Engineer: The target is an mRNA interferase from Verrucomicrobiota: MNPSVITKINSFEVWLADFGFIGKIRPVLILSIPQENDARNLVVVLPLTSQIRGLRGEVNIGKPKWLPKQSAVNIQGIASIDANKLVRKMGKLTDSQITNIKEKLCEYLSL

The starting binder is a nanobody, numbered sequentially along its chain: QVQLVESGGGSVQAGGSLRLSCAASGYTSGIYAIGWFRQAPGKEREGVAALYPDYDYAYYADSVKGRFTVSLDNAKNTVYLQMNSLKPEDTALYYCAALLRSKADGPITLSSFYWGQGTQVTVSA

Backbone model:
Amino acid sequence: MNPSVITKINSFEVWLADFGFIGKIRPVLILSIPQENDARNLVVVLPLTSQIRGLRGEVNIGKPKWLPKQSAVNIQGIASIDANKLVRKMGKLTDSQITNIKEKLCEYLSL
Amino acid sequence: QVQLVESGGGSVQAGGSLRLSCAASGYTSGIYAIGWFRQAPGKEREGVAALYPDYDYAYYADSVKGRFTVSLDNAKNTVYLQMNSLKPEDTALYYCAALLRSKADGPITLSSFYWGQGTQVTVSA
């Protein structure tokens, strides 16, 4: 069996990510994972924030039981990362939250 | 006014152990990360170990994994660094450092942290 984190990760799960510098550990929302034959082995993510401003580029997700604080998804922080930066799964968004995230992401990116 | 007071530094022979303590107080917005940096002469300050209490997560630099353990006593608001199997290259000034939640979403540099005054650890061959 391939021990790749790809077999454990699903879109719209929230994972704790460790970027290696103290202070750069934070939850991220998984948007996409690499598939066989993809051009790159990268995971596309949106970071979460507890510093909610209520402005364009944020999607409030409340305080699910697996998060310590009221949180929003920060669309402006979209990034790709190596899967080895993912530490552990924290939870998964509800279907209604996923629909809202997709909609706001498309709006933000003009898609 | 965040205050961090370190103790427990000293001199030890290689292979020995030390336990550093850091009493923490004065934080109003809550702690995002708390832990230890070190700086050897002529080198940049580097992260050693830290706790992220909200996520039940502990960070360790590769050079100390398996030898050092960071822990928190909530009743005493004290973070500890247990240092085992010490090596001469562990010789450094060790700083307790805290990152508040209010600073955690922005760009993070060494200036983002609150710092103790440091405690010297010297490991002789």
């Amino acid at each position: 069996m391939n021990p790749s984190v790809i077999t454990k990760i699903n879109s719209f799960e929230v994972w704790l990510a460790d970027f290696g510098f103290i202070g750069k550990i934070r939850p991220v929302l998984i948007l996409s994972i690499p598939q066989e034959n993809d051009a790159r082995n990268l995971v596309v993510v949106l970071p979460l924030t507890s510093q909610i401003r209520g402005l364009r580029g944020e999607v409030n997700i409340g305080k699910p039981k697996w998060l310590p604080k009221q949180s929003a998804v920060n669309i402006q922080g979209i990034a790709s990362i190596d899967a080895n930066k993912l530490v552990r799964k924290m939870g998964k968004l509800t279907d209604s939250q996923i629909t809202n995230i997709k909609e706001k992401l498309c709006e933000y990116l003009s898609l | 006014q965040v205050q961090l007071v370190e103790s427990g530094g000293g001199s030890v022979q290689a292979g020995g152990s030390l336990r550093l303590s850091c009493a923490a107080s004065g934080y109003t917005s809550g702690i995002y990360a708390i832990g230890w940096f070190r700086q050897a002469p002529g080198k940049e300050r580097e992260g050693v170990a830290a706790l992220y209490p909200d996520y039940d997560y502990a960070y360790y630099a590769d050079s100390v994994k398996g030898r050092f353990t960071v822990s928190l006593d909530n009743a005493k608001n004290t973070v500890y660094l247990q240092m085992n199997s010490l090596k001469p290259e562990d010789t450094a000034l060790y700083y307790c450092a805290a990152l508040l939640r209010s600073k955690a979403d922005g760009p993070i540099t060494l200036s983002s942290f609150y710092w103790g005054q440091g405690t010297q650890v010297t490991v002789s061959a």

Where does it sit?

Analyst: Over the target loop from Gly20 to Lys24 and the neighbouring strands. Binder CDR2 covers a largely nonpolar patch around target Leu16, Ile25, Pro27 and Met90, while CDR3 reaches the loop and target Arg26, Thr49 and Gln51. All structures and binding changes here are computed, and none is confirmed by measurement.

Engineer: Does p.Tyr52Leu in CDR2 do anything to binding?

Analyst: Not really, it's predicted to be neutral. Leucine keeps the contact with target Ile25 but loses tyrosine's packing and backbone hydrogen bond at target Gly23. New contacts elsewhere with target Phe21 may compensate. The start remains the incumbent.

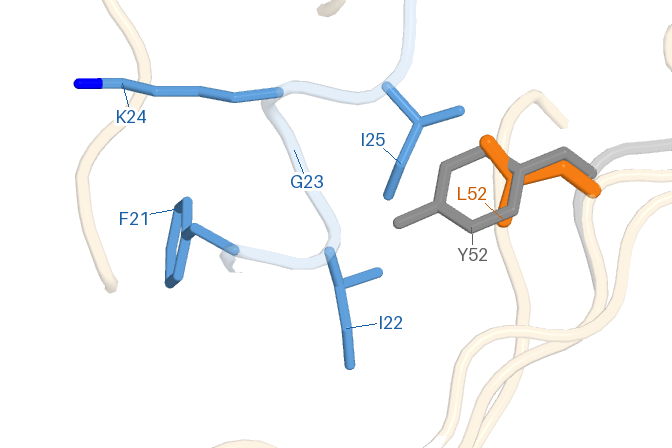
The p.Tyr52Leu site, with the old side chain gray, the new one orange, and target residues Phe21 to Ile25 blue. In every panel, a dashed line is a polar contact in that particular model; the description keeps to bonds found in a majority of the models.

Engineer: Is p.Tyr52Asp expected to increase affinity?

Analyst: No, a decrease is expected. Like leucine, aspartate keeps only target Ile25, but it probably pays for putting a charge against that nonpolar side chain.

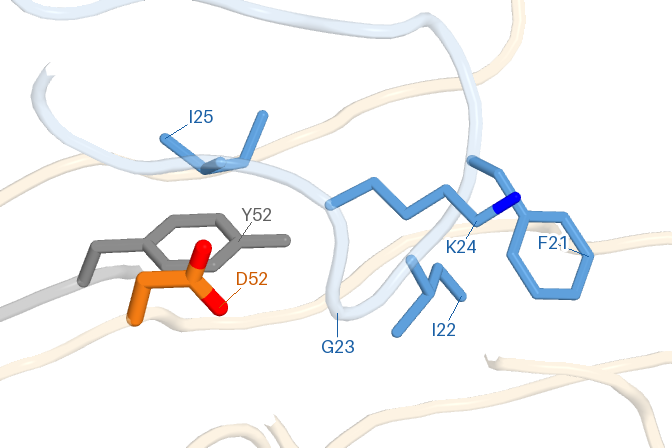
The p.Tyr52Asp mutation beside target Phe21 to Ile25.

Engineer: Quick check on p.Tyr55Arg in CDR2: gain, loss or wash?

Analyst: A large predicted loss. Tyrosine lies against target Leu16, Pro27, Pro68 and Met90, and its backbone hydrogen-bonds to target Arg88. The mutant can't be placed reliably, plausibly because a positive charge suits neither that greasy patch nor the nearby arginine.

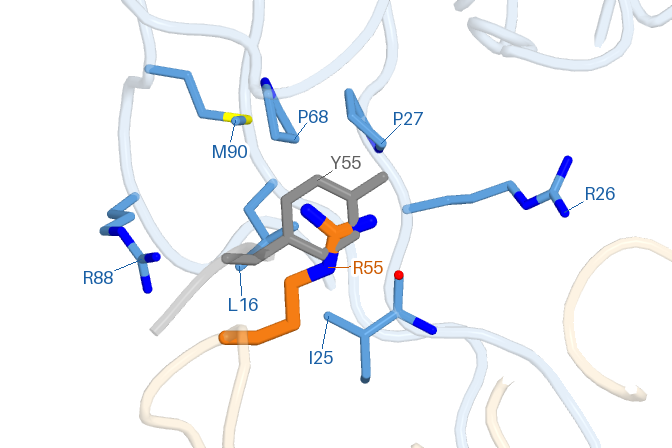
The p.Tyr55Arg mutation with target Leu16, Pro27, Pro68, Arg88 and Met90.

Engineer: Is p.Tyr52Lys + p.Tyr57Asn an upgrade over the incumbent?

Analyst: No, it's predicted to be a large downgrade, with no dependable binding geometry. Besides the ring at 52, it removes CDR2's Tyr57, which touches target Leu16, Ile25 and Val87 and hydrogen-bonds to target Asp18. Either mutation could be responsible.

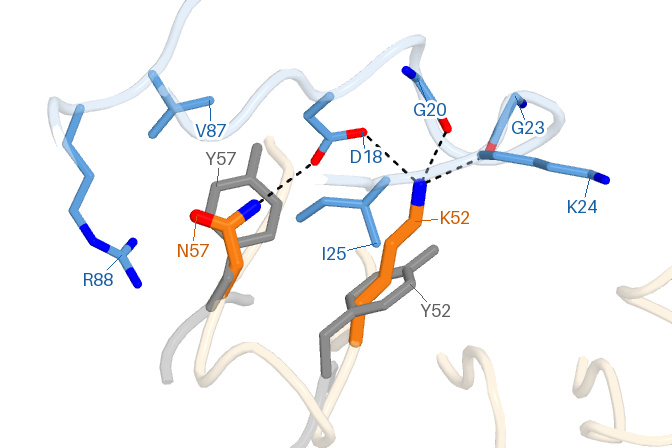
The p.Tyr52Lys + p.Tyr57Asn mutations with target Asp18, Gly23, Ile25 and Val87.

Engineer: Does p.Tyr55Phe + p.Ala104Ser change binding?

Analyst: Yes, it's predicted to strengthen it, and this mutant becomes the incumbent. Phe55 keeps all of tyrosine's contacts, and Ser104 in CDR3 keeps the backbone hydrogen bond to target Arg26. Binder Asp105 loses its salt bridge to that arginine, so the contacts don't explain the gain, and neither mutation can take the credit alone.

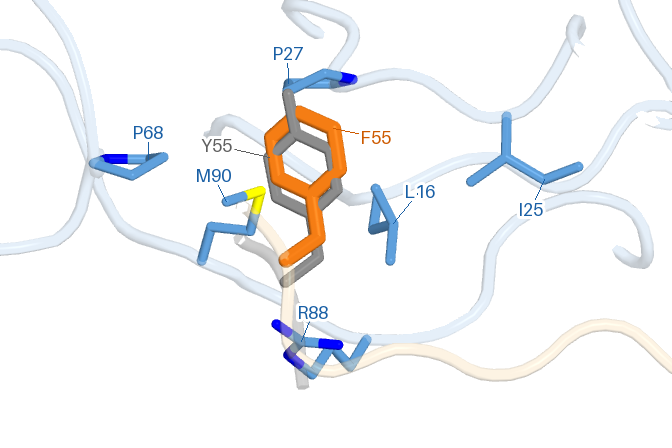
The p.Tyr55Phe half of the pair, with target Leu16, Pro27, Pro68 and Met90.

Engineer: Should p.Tyr57Ser raise affinity?

Analyst: No, a drop is expected. Serine only grazes target Leu16 and Arg88, giving up tyrosine's packing and its bond to target Asp18. Binder Tyr59 also loses its hydrogen bond to the backbone of target Gly20.

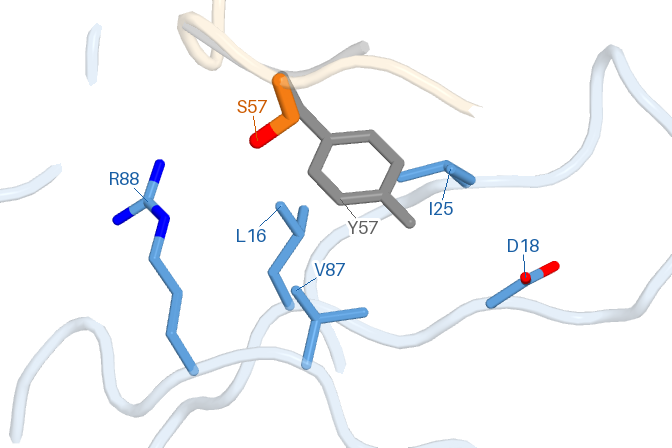
The p.Tyr57Ser mutation with target Leu16, Asp18, Ile25, Val87 and Arg88.

Engineer: And p.Tyr57Ile: gain, loss or wash?

Analyst: A wash in the model, so Tyr57 stays. Isoleucine also lacks the bond to target Asp18, but it nestles against target Leu16, Pro27 and Met90. The contrast with serine suggests that nonpolar bulk can stand in for that bond.

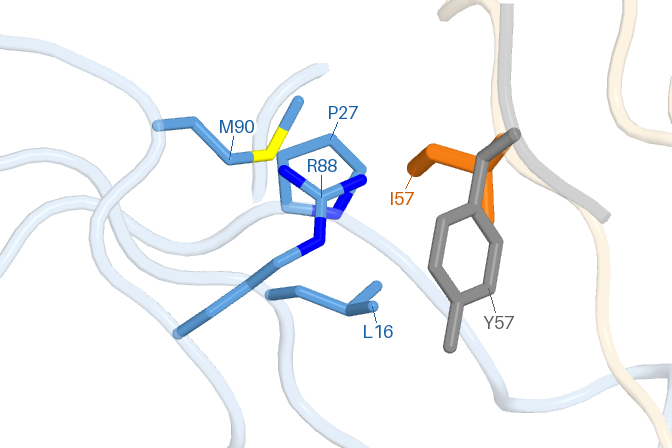
The p.Tyr57Ile mutation near target Leu16, Pro27 and Met90, with the old binder laid onto the new pose.

Engineer: Is p.Ser102Leu in CDR3 an upgrade?

Analyst: No, it's a predicted sideways move. Both side chains merely brush target Gln51, so the extra bulk apparently finds nothing to fill.

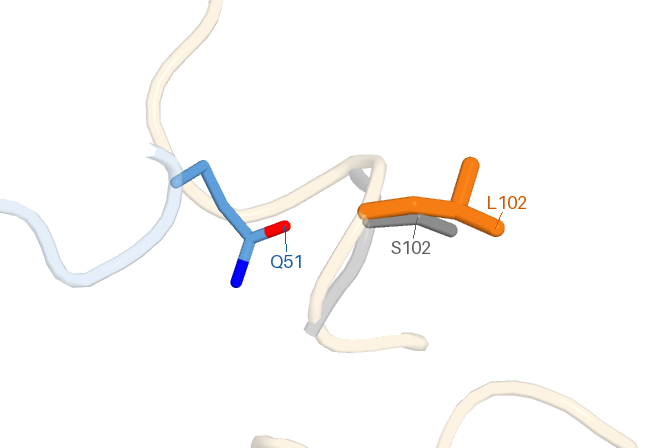
The p.Ser102Leu mutation beside target Gln51.

Engineer: Does p.Phe55Ile affect binding?

Analyst: Yes, it's predicted to weaken it. Isoleucine holds target Leu16, Pro27 and Met90 but loses Pro68, and CDR3's new contacts don't make up the difference. The longer reach of a flat ring seems to matter.

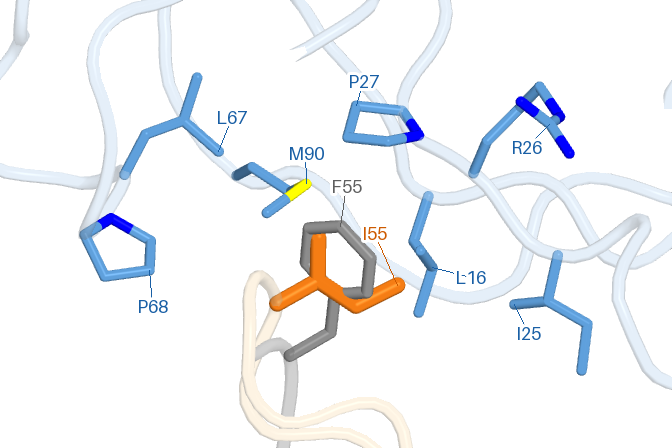
The p.Phe55Ile mutation with target Leu16, Pro27, Pro68 and Met90.

Engineer: Is higher affinity expected from p.Ser102Ala?

Analyst: No change is expected. Alanine skims target Gln51 just as serine does, so the hydroxyl appears to contribute little. Ser102 stays.

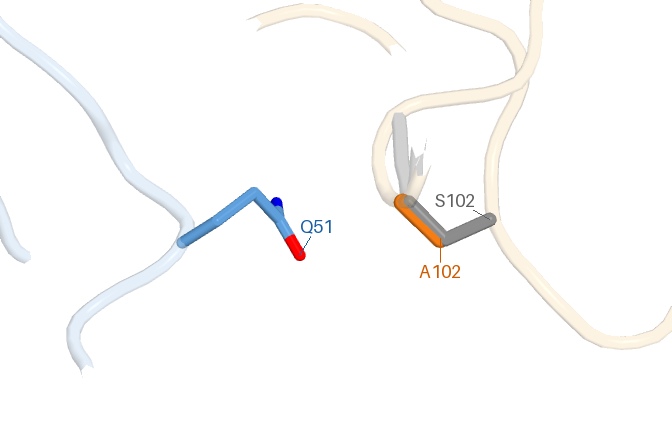
The p.Ser102Ala mutation beside target Gln51.

Engineer: What about p.Phe113Trp in CDR3: gain, loss or wash?

Analyst: A predicted gain, and the new incumbent. Phenylalanine touches target Ile22, while tryptophan spans both Ile22 and Gly23. Binder Leu99 loses its contact with that glycine, and binder Tyr59 picks up target Phe21. Glycine leaves the backbone exposed, which probably suits a broad ring.

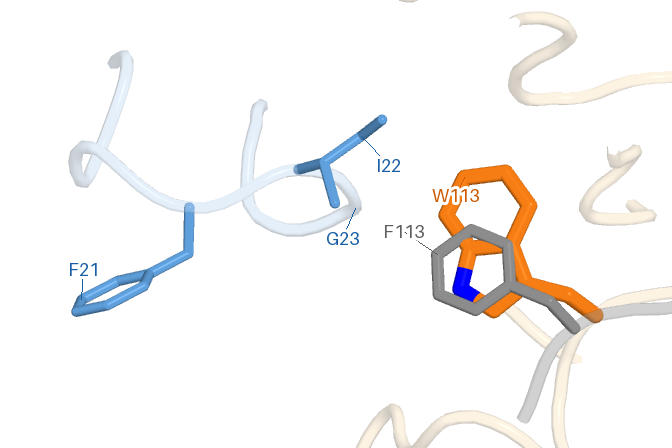
The p.Phe113Trp mutation with target Phe21, Ile22 and Gly23.

Engineer: Does p.Tyr52His improve on the incumbent?

Analyst: Yes, it's a predicted upgrade and is carried forward. Histidine still rests against target Gly23 and Ile25, though tyrosine's hydrogen bond is gone. A smaller ring may fit the loop more comfortably, but no new contact accounts for the gain.

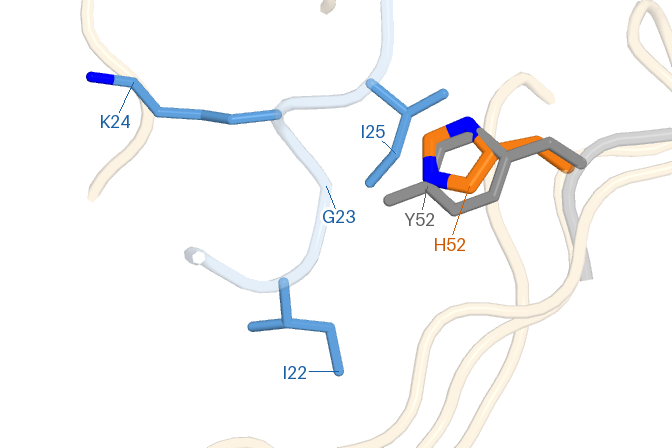
The p.Tyr52His mutation beside target Ile22 to Ile25.

Engineer: Does p.His52Met + p.Phe55Asp do anything to binding?

Analyst: Yes, it's predicted to weaken it greatly, and no trustworthy pose emerges. One ring is taken from target Gly23 and Ile25, the other from the patch around target Leu16. Burying aspartate there looks costly, but this pair can't separate the two effects.

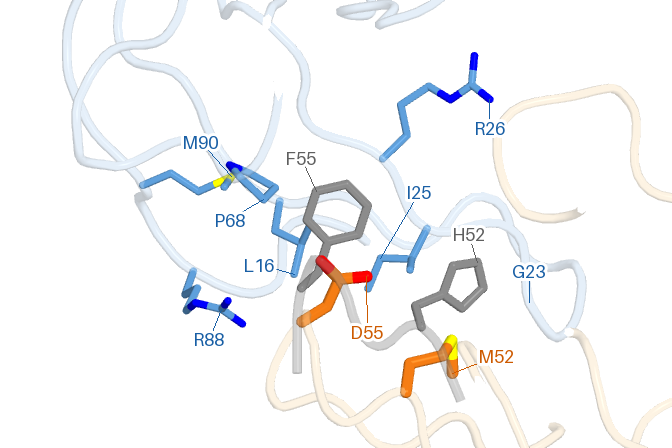
The p.His52Met + p.Phe55Asp mutations with target Leu16, Gly23, Ile25, Pro68 and Met90.

Engineer: Is p.Tyr32Leu + p.Asp105Asn expected to increase affinity?

Analyst: No, a large decrease is expected. In CDR1, Tyr32 hydrogen-bonds to the backbone of target Ile25, whereas leucine makes no lasting contact. In CDR3, Asp105 hydrogen-bonds to target Thr49 and forms a salt bridge with target Arg53, while neutral asparagine only touches target Gln51. The binder also shifts, pulling its Phe37 and Ala50 off target Ile22. The blame can't be assigned to either mutation.

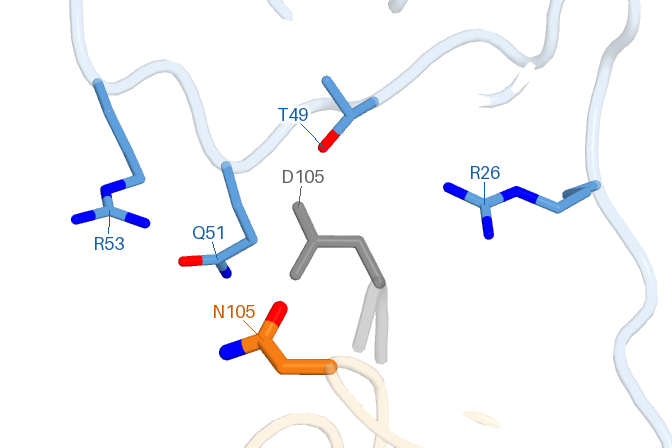
The p.Asp105Asn half of the pair, with target Arg26, Thr49, Gln51 and Arg53.

Engineer: Gain, loss or wash for p.Phe55Pro?

Analyst: A large computed loss. Proline keeps target Leu16 and Met90 but loses Pro27, Pro68 and the backbone bond to Arg88. It is probably too short, and it has no backbone NH to donate.

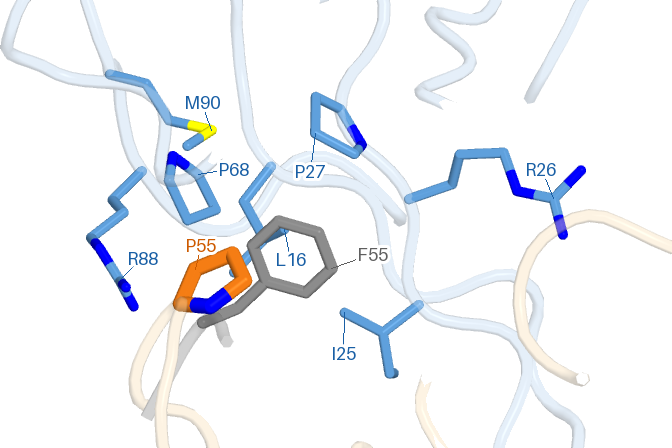
The p.Phe55Pro mutation with target Leu16, Pro27, Pro68, Arg88 and Met90.

Engineer: Is p.Tyr32Phe an upgrade?

Analyst: No, it's a sideways move in the predictions, so Tyr32 stays. Without the hydroxyl, the bond to target Ile25 disappears and the ring only grazes target Gly23, Ile25 and Arg26. That bond seems dispensable when the ring remains.

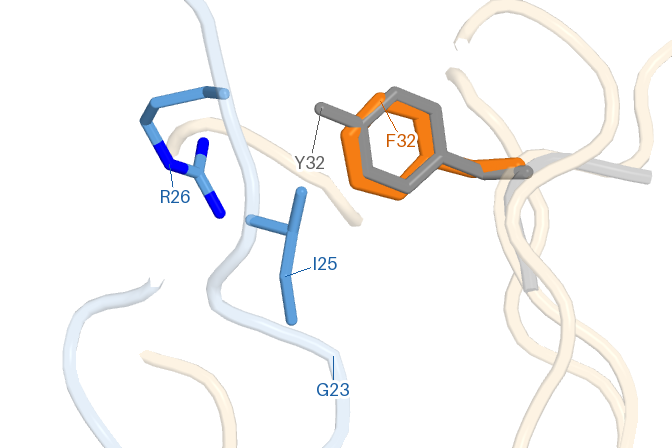
The p.Tyr32Phe mutation with target Gly23, Ile25 and Arg26.

Engineer: Does p.His52Asn make any difference?

Analyst: Yes, predicted binding weakens. Asparagine restores a hydrogen bond to the backbone of target Gly23 but loses histidine's packing there, and binder Tyr59 loses packing against target Gly20, Phe21 and Ile25. The bond apparently can't repay that lost surface.

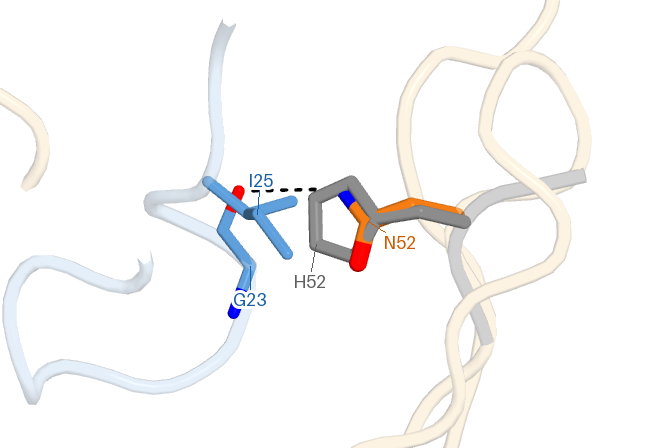
The p.His52Asn mutation with target Gly23 and Ile25.

Engineer: Should p.Phe55Asp by itself raise affinity?

Analyst: No, a steep fall is expected. The backbone bond to target Arg88 survives, but of the ring's nonpolar partners only target Leu16 remains. This mutation alone could therefore explain the earlier result with p.His52Met, leaving methionine's own effect unknown.

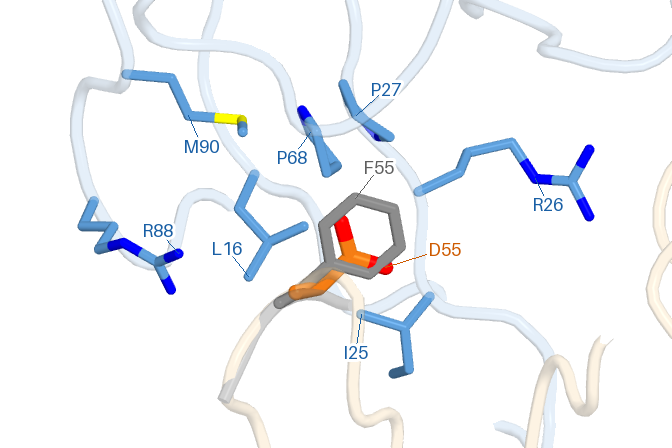
The p.Phe55Asp mutation with target Leu16, Pro27, Pro68, Arg88 and Met90.

Engineer: And p.Tyr32Arg: gain, loss or wash?

Analyst: A predicted loss. Arginine gives up the bond to target Ile25 and sits close to target Arg26, which loses its hydrogen bond with binder Ser104. Since phenylalanine is tolerated here, repulsion between like charges is a likelier cause than the missing hydroxyl.

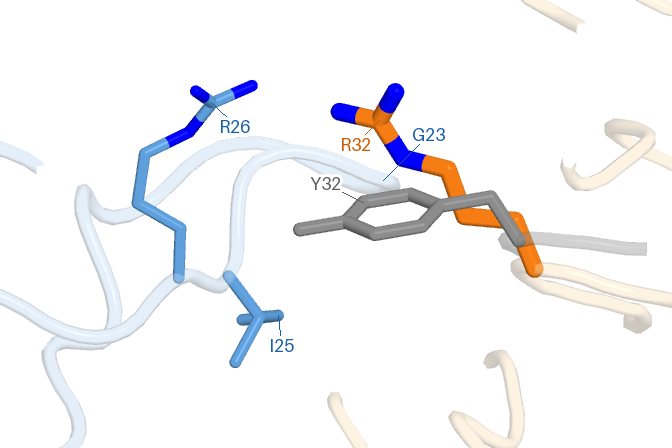
The p.Tyr32Arg mutation with target Gly23, Ile25 and Arg26.

Engineer: Which design comes out best overall?

Analyst: The one carrying p.Tyr52His + p.Tyr55Phe + p.Ala104Ser + p.Phe113Trp. Its interface is modelled with confidence, and it is predicted to bind far better than the start: QVQLVESGGGSVQAGGSLRLSCAASGYTSGIYAIGWFRQAPGKEREGVAALHPDFDYAYYADSVKGRFTVSLDNAKNTVYLQMNSLKPEDTALYYCAALLRSKSDGPITLSSWYWGQGTQVTVSA

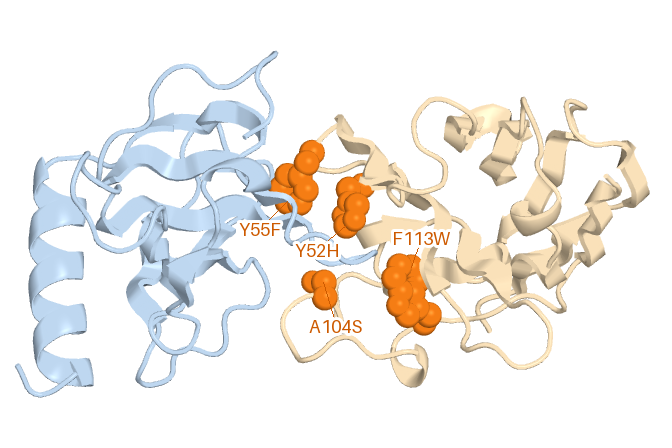
The final complex, with the target pale blue, the binder pale orange, and side chains that differ from the start as orange spheres.

Engineer: So what does this target want from a binder?

Analyst: The predictions favor well-fitted nonpolar surface over individual hydrogen bonds. Binder position 55 is especially sensitive and wants an aromatic ring spanning target Leu16, Pro27, Pro68 and Met90. Position 57 needs bulk, with tyrosine or isoleucine serving. Against the target loop, histidine does best at 52 and tryptophan beats phenylalanine at 113, with binder Phe37, Ala50 and Tyr59 also covering target Ile22.

Position 32 accepts tyrosine or phenylalanine, and 102 is indifferent among the residues tried. Keeping binder Asp105 opposite target Thr49 and Arg53 is prudent, though it is never changed alone. The predictions argue against charge or proline at 55, aspartate or asparagine at 52, a small polar residue at 57, and a positive charge at 32 beside target Arg26.